The target is a domain or full chain of a chondroitin proteoglycan 4 domain-containing protein from the nematode order Rhabditida. The site is a broad, mostly helical surface that mixes hydrophobic and charged side chains, and the binder is a 64-residue minibinder with three helices.

Target sequence: MVRQCGCGEVEGCLGGAHAGFLQCADQCQNHVAAMGASYPALRQCMVQKEAAIGAVANCQKGRLANSCSRGGGGMVQKRYPETLKLAAFTEVNQILQRSGIQAEAKAFISVGKKFATCVMKCMDRGSAGACFKKLGCGLDLPPDSVLVQSTKQCAISSGFNTAGVRQLCNCVAGSGVRNLAPLCNRIVIS

Starting binder: QDFLYDLFYFGVALGFVAGPPLPPFGPVLYLIVFQKRIDEGEDDDEEEEAIEEFFDDFEDFINN

Predicted starting complex, target first:
């Protein structure tokens, strides 16, 4: 059990969000050649999806508005990354299994992880994690499986459904990641 | 934008760069990495290793 984070104190740890994704992708572009991609073409796939990413964030923000405290917060359960990881991996693997693309997804992660790691490190804004560590508090989140399902529902309602994910897959394949092309029409999200 | 928006925006964006079927799960994936950083209190090199370990764990999970 840990104290619930105040919304004001966690707000002080985070900066502006939106400019970081594409700026970070730009800074990490030297990693996309390993994926076979032309960065200008891959970047357009990201630009086309930027509004949908924001919509998912707004959906989850609305569902989890009480995760931080606006006054008189109590104690909340400490969250453990390993149990949340297991819940998330289980749900994603079910999607890959239904779609028949487990081997292809694994291969893509292998060639794409340097780019993804670079972008994630850049977007994490160096100081936010240290700031949160000093707070010593937690968020009031639903159980791991409920959180995973809530995130999935927000993503689907914001355009990351079967049609939207297939369109993204074909866009990424067209940027030069040719090994995606045969799997894109097999993806089933819902 | 408030901190909840930023947190989940970063998550979805990171799911996006991780692979086409992953954006629906991006916010959960980011929370996993973020919580490990809070628990471990890391510099930039250790952060990169934690992120790569996450992807390695996912690859291993797919193999069962």
């Amino acid at each position: 059990m840990v104290r619930q984070c105040g919304c004001g104190e966690v707000e002080g740890c985070l900066g502006g969000a939106h400019a970081g994704f594409l700026q970070c992708a730009d800074q990490c572009q030297n990693h996309v050649a390993a994926m076979g991609a032309s960065y200008p073409a891959l970047r357009q796939c990201m630009v086309q999806k930027e509004a949908a990413i924001g919509a998912v964030a707004n959906c989850q923000k609305g569902r989890l508005a009480n995760s931080c405290s606006r006054g008189g917060g109590g104690m909340v359960q400490k969250r453990y990354p390993e149990t949340l990881k297991l819940a998330a991996f289980t749900e994603v693997n079910q999607i890959l299994q239904r779609s028949g693309i487990q081997a292809e997804a694994k291969a893509f992660i292998s060639v794409g992880k340097k780019f993804a790691t670079c972008v994630m490190k850049c977007m994490d804004r160096g100081s936010a994690g240290a700031c949160f560590k000093k707070l010593g508090c937690g968020l009031d989140l639903p159980p791991d499986s409920v959180l995973v399902q809530s995130t999935k529902q927000c993503a689907i309602s914001s355009g990351f459904n079967t049609a939207g994910v297939r369109q993204l897959c074909n866009c990424v394949a067209g940027s030069g990641v040719r090994n995606l092309a045969p799997l894109c029409n097999r993806i089933v999200i819902s | 934008q408030d901190f909840l928006y930023d947190l989940f925006y970063f998550g979805v964006a990171l799911g996006f760069v991780a692979g086409p079927p992953l954006p629906p799960f991006g916010p959960v994936l980011y929370l996993i990495v973020f919580q490990k950083r809070i628990d471990e209190g890391e510099d930039d090199d250790e952060e990169e290793e934690a992120i790569e370990e996450f992807f390695d764990d996912f690859e291993d999970f797919i193999n069962n």

Every structure here, like every gain, loss or tie, is a computational estimate rather than a measurement. Each variant is built on the running best and compared with it, and mutations always refer to the binder.

## V17I and F55I

Binder V17, in helix 1, touches target F21, F115, A116 and V119. Binder F55, in helix 3, meets target K113, A116 and M120. Where does the V17I/F55I variant land relative to the starting design?

Result: On par in the prediction, so the start remains the running best. I17 keeps the same partners, while I55 lies against target I109 and K113. Both positions stay hydrophobic, which may explain the tolerance.

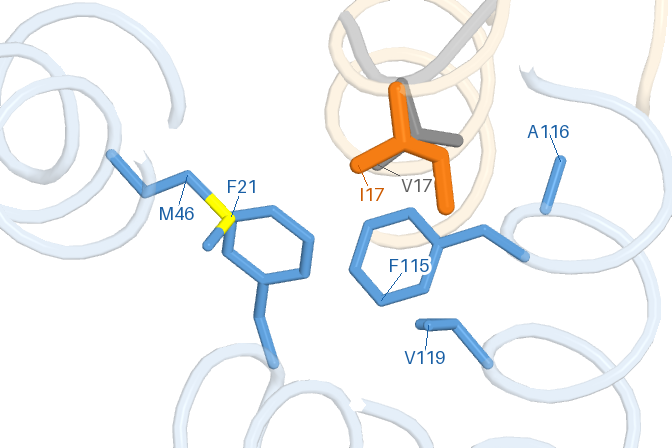
V17I among target F21, M46, F115, A116 and V119, with the old side chain gray, the new one orange and target residues blue. Dashes in these pictures mark polar contacts in a single prediction; the description keeps to bonds found in a majority of the models.

## D45E

Binder D45, in helix 3, makes no lasting target contact. With D45E, would the complex be more or less stable?

Result: About equally stable, as modelled, and the mutation is dropped. Glutamate keeps the charge and finds no partner either.

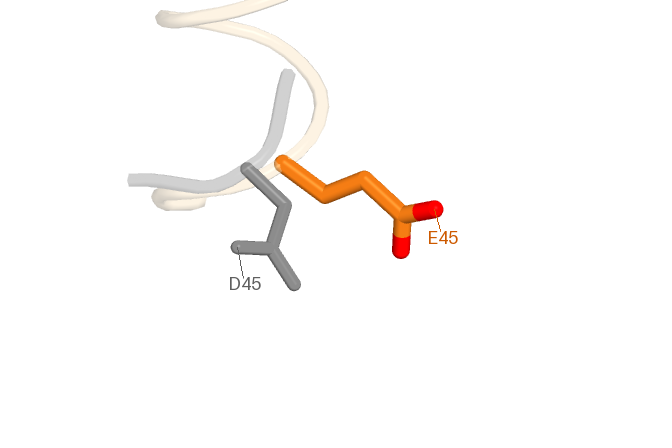
D45E, with no target residue near enough to draw.

## D2K and E48L

Binder D2, in the opening loop, forms a salt bridge with target K61, and E48 in helix 3 forms one with target K121. What do D2K and E48L mean for target engagement?

Result: Weaker predicted engagement, so neither is kept. The binder can no longer be placed reliably, leaving its new contacts unknown. Losing the salt bridges is a plausible cause.

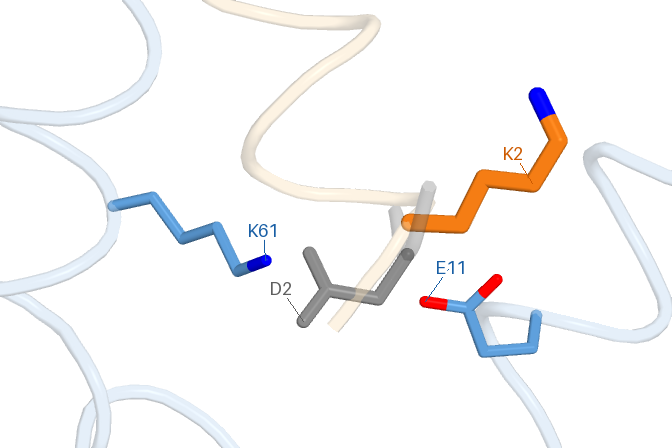
D2K beside target E11 and K61.

## E47F and F58L

In binder helix 3, E47 lies against target D124, another negative charge, while F58 touches target F89, V92 and I109. What's the binding verdict on E47F with F58L?

Result: Favorable, with stronger predicted binding, and this becomes the running best. F47 rests against target D124, and L58 retains target F89 and I109. Relief of charge repulsion may contribute, though the two mutations are not tested separately.

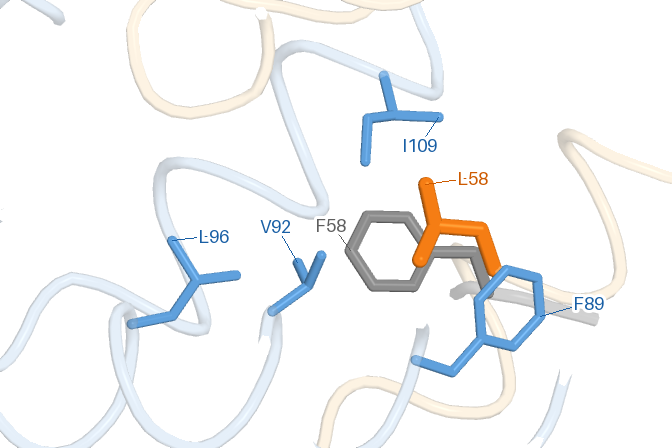
F58L with target F89, V92, L96 and I109.

## R37K and N63P

Binder R37, in helix 2, pairs with target D124 and touches G129. In the binder's closing loop, N63 makes backbone hydrogen bonds to target N93 and Q102. Which way does affinity move with R37K and N63P?

Result: Predicted affinity stays put, and neither is kept. K37 preserves the salt bridge, while P63 touches target Q102 without the hydrogen bonds. A new bridge from binder D6 to target R125 may offset that loss.

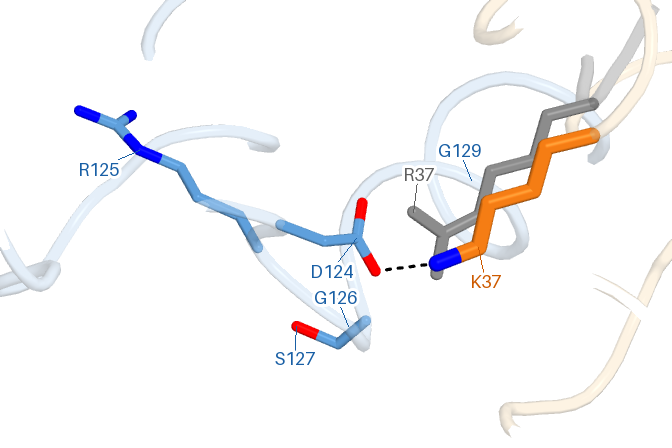
R37K near target D124, R125, G126, S127 and G129.

## L4K and P23V

Binder L4, in helix 1, leans on target K61 and A65, and P23 in helix 2 meets target F160. Any binding benefit from L4K and P23V?

Result: Yes, a predicted benefit, and both carry forward. K4 has no stable partner, and V23 stays on target F160. Elsewhere, binder P21, F34 and F54 pick up target I187, A128 and K85, respectively. The binder may settle better overall, but neither mutation can take the credit alone.

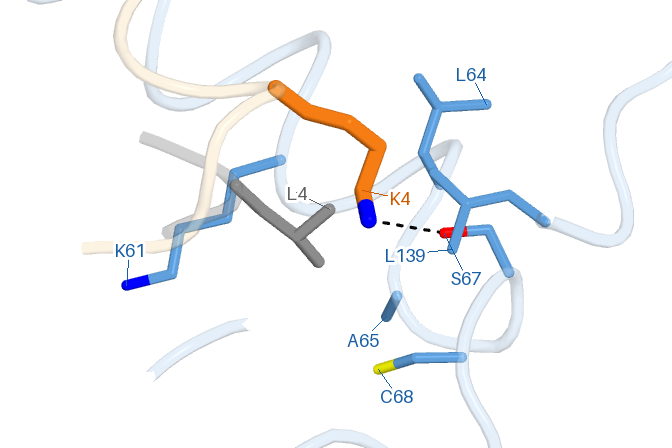
L4K with target K61, L64, A65, S67, C68 and L139.

## F34D

Binder F34, in helix 2, nestles against target R125, A128, G129 and F132. Where does the F34D variant land relative to the running best?

Result: Below it in the prediction, so F34 stays. D34 gives up the ring's contacts and sits near the acidic target D124. Lost packing and charge repulsion probably both contribute.

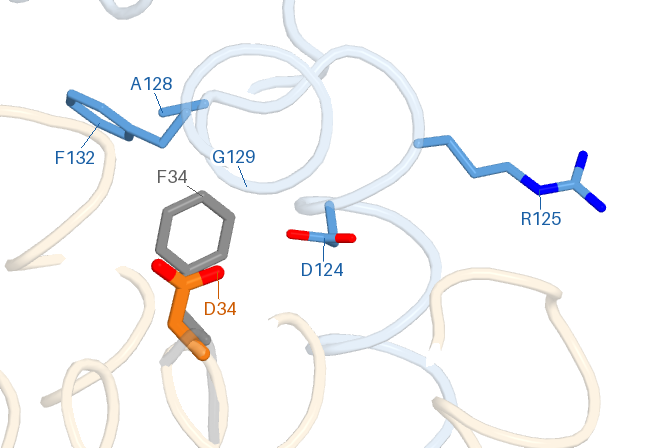
F34D among target D124, R125, A128, G129 and F132.

## Y9T

Binder Y9, in helix 1, rests on target F21. If Y9T goes in, is the complex more or less stable?

Result: About equally stable by computation, and Y9 is retained. T9 only grazes target A57, which suggests that the ring's contact with target F21 adds little here.

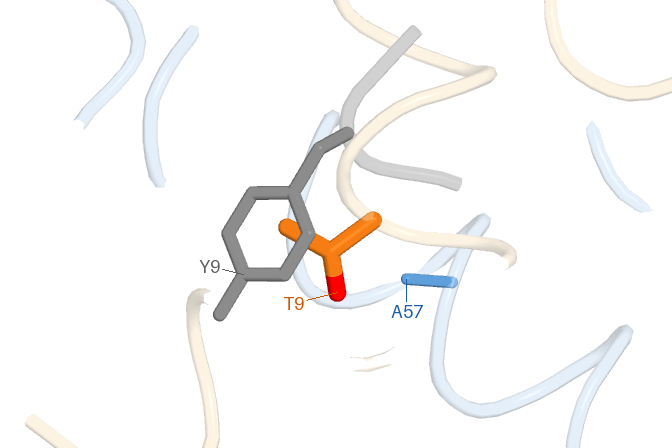
Y9T near target A57, with the old binder overlaid on the new pose.

## E42L

Binder E42 sits in the loop between helices 2 and 3, with no consistent target partner. What is the consequence of E42L for engagement?

Result: Stronger predicted engagement, giving a new running best. L42 has no regular partner either. Binder D39 gains a backbone hydrogen bond to target K133 and binder I51 leaves target K121, but these contacts do not clearly explain the gain.

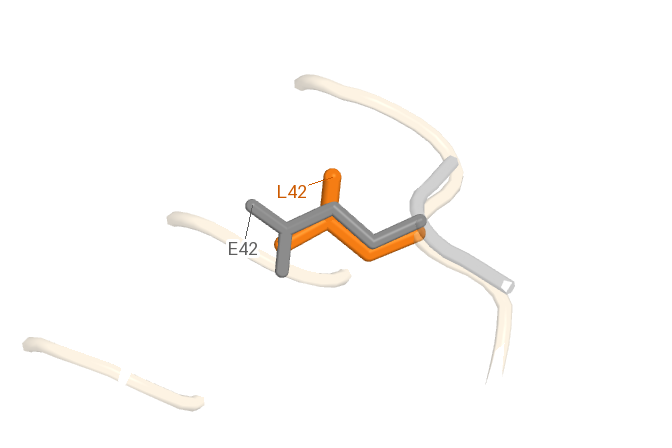
E42L, with no target residue within drawing range.

## F47R

Binder F47, in helix 3, now lies across target K121 and D124. What's the binding verdict on F47R?

Result: Unfavorable, with far weaker predicted binding, so F47 stays. Arginine might seem a natural partner for target D124, yet it only brushes that residue, K121 and R125. The patch appears to prefer an uncharged ring, perhaps because the target's neighboring lysine and arginine discourage another positive charge.

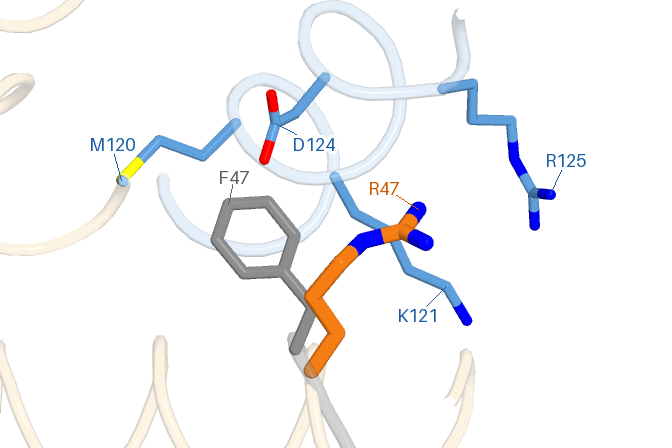
F47R with target M120, K121, D124 and R125.

## V17A

In the running best, V17 in helix 1 contacts target A116. Which direction does affinity move with V17A?

Result: Nowhere, by prediction, and V17 remains. A17 reaches target F115 and A116. Together with the earlier isoleucine variant, this suggests that the position accepts nonpolar side chains of several sizes.

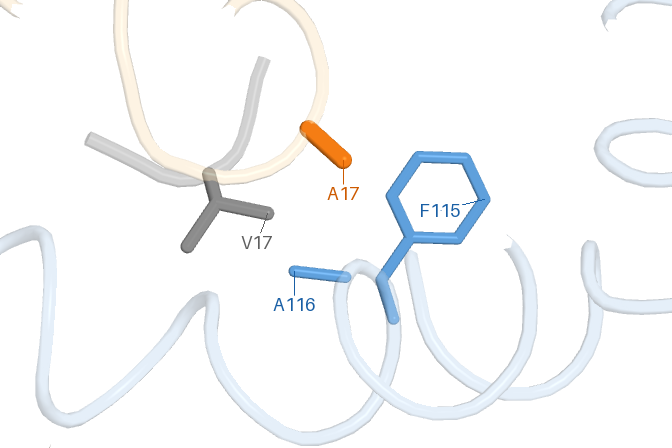
V17A beside target F115 and A116, with the old binder overlaid on the new pose.

## F10K

Binder F10, in helix 1, makes glancing contact with target H18 and M123. Any binding benefit from F10K?

Result: Yes, a computed benefit, and K10 joins the running best. It lies along target H18, M123 and D124 and forms a salt bridge with D124. Lysine's flexible carbon chain probably supplies packing while bringing a positive tip to the acid.

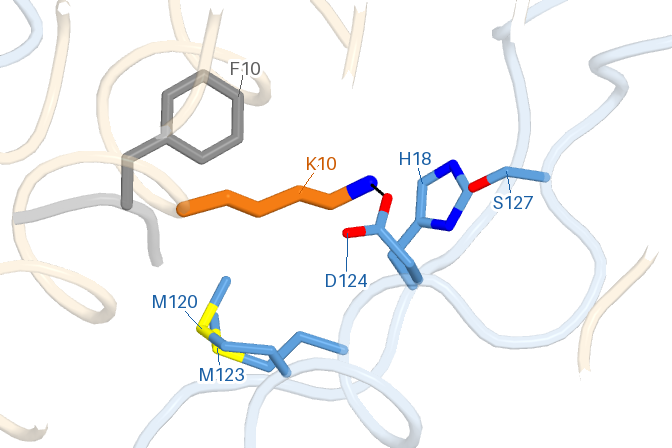
F10K among target H18, M120, M123, D124 and S127.

## Y30P

Binder Y30, in helix 2, touches target M120 and D124 and hydrogen-bonds to the latter. Where does Y30P land relative to the running best?

Result: Far below it in the prediction, so Y30 stays. P30 holds no lasting target contact. Proline removes both ring and hydroxyl, and its lack of a backbone amide hydrogen may also disturb the helix.

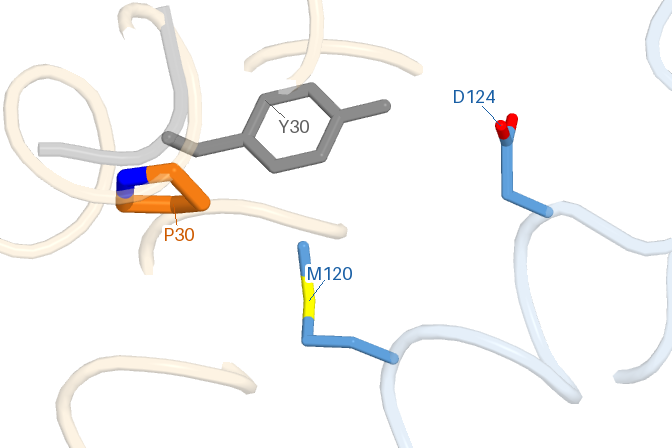
Y30P beside target M120 and D124.

## F61Q

Binder F61, at the end of helix 3, sits against target L86, F89, T90 and N93. Would F61Q make the complex more or less stable?

Result: Much less stable, as modelled, and F61 is kept. Q61 touches target F89 and makes a backbone hydrogen bond to N93, but loses L86 and T90. A polar amide is probably a poor substitute for a broad ring on this partly hydrophobic patch.

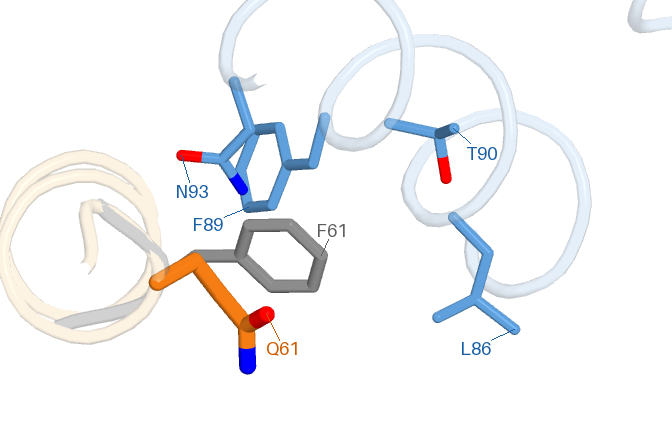
F61Q with target L86, F89, T90 and N93.

## F16I and D44M

Binder F16, in helix 1, contacts target F21, C45, M46 and L168. Binder D44, in helix 3, touches target R125 and hydrogen-bonds to the backbone of G126. What do F16I and D44M do to engagement?

Result: Probably nothing, according to the prediction, and neither carries forward. I16 meets target F21 and I53, while M44 meets target K121 and D124. The new contacts may roughly balance those lost.

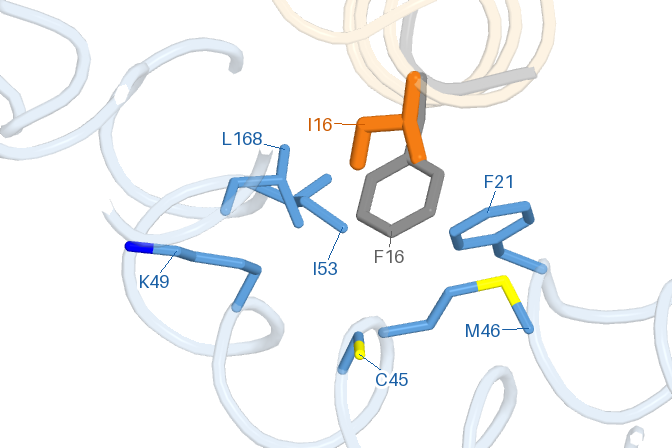
F16I among target F21, C45, M46, K49, I53 and L168.

## K4F, F8L, V12S and D39E

In binder helix 1, K4 touches target K61 and A65 near the like-charged R70. Binder F8 meets target A57, Q60, K61 and L64, and V12 meets target I53 and V56. Binder D39, in helix 2, skims target R79, P81 and K133. What's the binding verdict on K4F, F8L, V12S and D39E together?

Result: Favorable, with stronger predicted binding, and all four are kept. F4 settles on target L64, A65 and C68, L8 keeps the old ring's partners, and S12 retains target I53. E39 forms a salt bridge with target K78. That bridge and the trade of charge for packing at position 4 are plausible contributors, though no mutation is isolated.

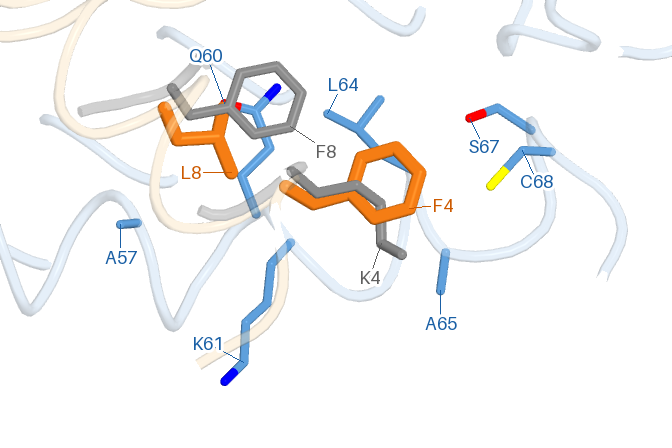
K4F and F8L with target A57, Q60, K61, L64, A65, S67 and C68.

## F25D, P27I, F47K and F55S

In binder helix 2, F25 contacts target E91, V92, I95 and K152, and P27 touches target T151. In helix 3, F47 rests on target D124, and F55 on target A116 and M120. Which way does affinity move with F25D, P27I, F47K and F55S?

Result: Sharply downward in the prediction, so none is kept. D25 touches target A88 and V92, I27 stays on target T151, and S55 scarcely reaches target K113. K47 does form a salt bridge with target D124, but removing three aromatic rings probably outweighs it. The blame cannot be assigned to any one mutation.

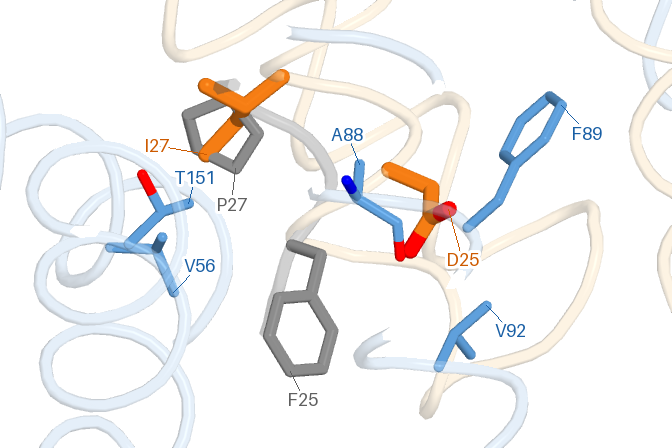
F25D and P27I with target V56, A88, F89, V92 and T151, the old binder overlaid on the new pose.

## The overall best

The best design carries L4F, F8L, F10K, V12S, P23V, D39E, E42L, E47F and F58L relative to the start. It ranks far above the starting binder, and its interface is predicted with confidence.

Final binder: QDFFYDLLYKGSALGFVAGPPLVPFGPVLYLIVFQKRIEEGLDDDEFEEAIEEFFDDLEDFINN

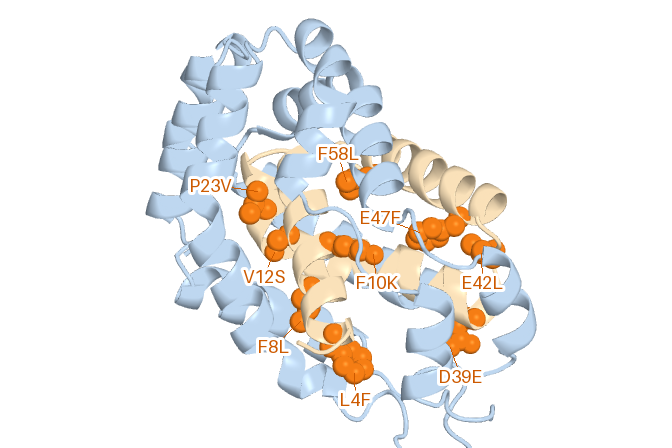
The whole final complex, with the target pale blue, the binder pale orange and side chains that differ from the start as orange spheres.

## What this target wants

The predictions favor hydrophobic contact from all three binder helices. Single mutations make the clearest case for aromatic residues: F61 against target L86, F89 and T90, Y30 by target M120, F47 by target D124, and F34, which ends up against target L139. Binder F25 and F55 also make nonpolar contacts, but their evidence comes from combined mutations, and a variant with I55 holds level.

Charge is favored in particular places. Lysine beats phenylalanine at binder position 10, first pairing with target D124 and, in the final model, hydrogen-bonding to target H18 and the M123 backbone. Arginine or lysine at binder position 37 can bridge to target D124. Binder positions 9, 17 and 45 tolerate the substitutions tried, and leucine is favored at 42 for unclear reasons.

The predictions argue against proline at binder position 30, an acid at 34, a charge at 47, glutamine at 61, and giving up the acids at 2 and 48 together. Above all, they favor keeping well-packed rings over trading them for polar side chains, even where a salt bridge looks within reach.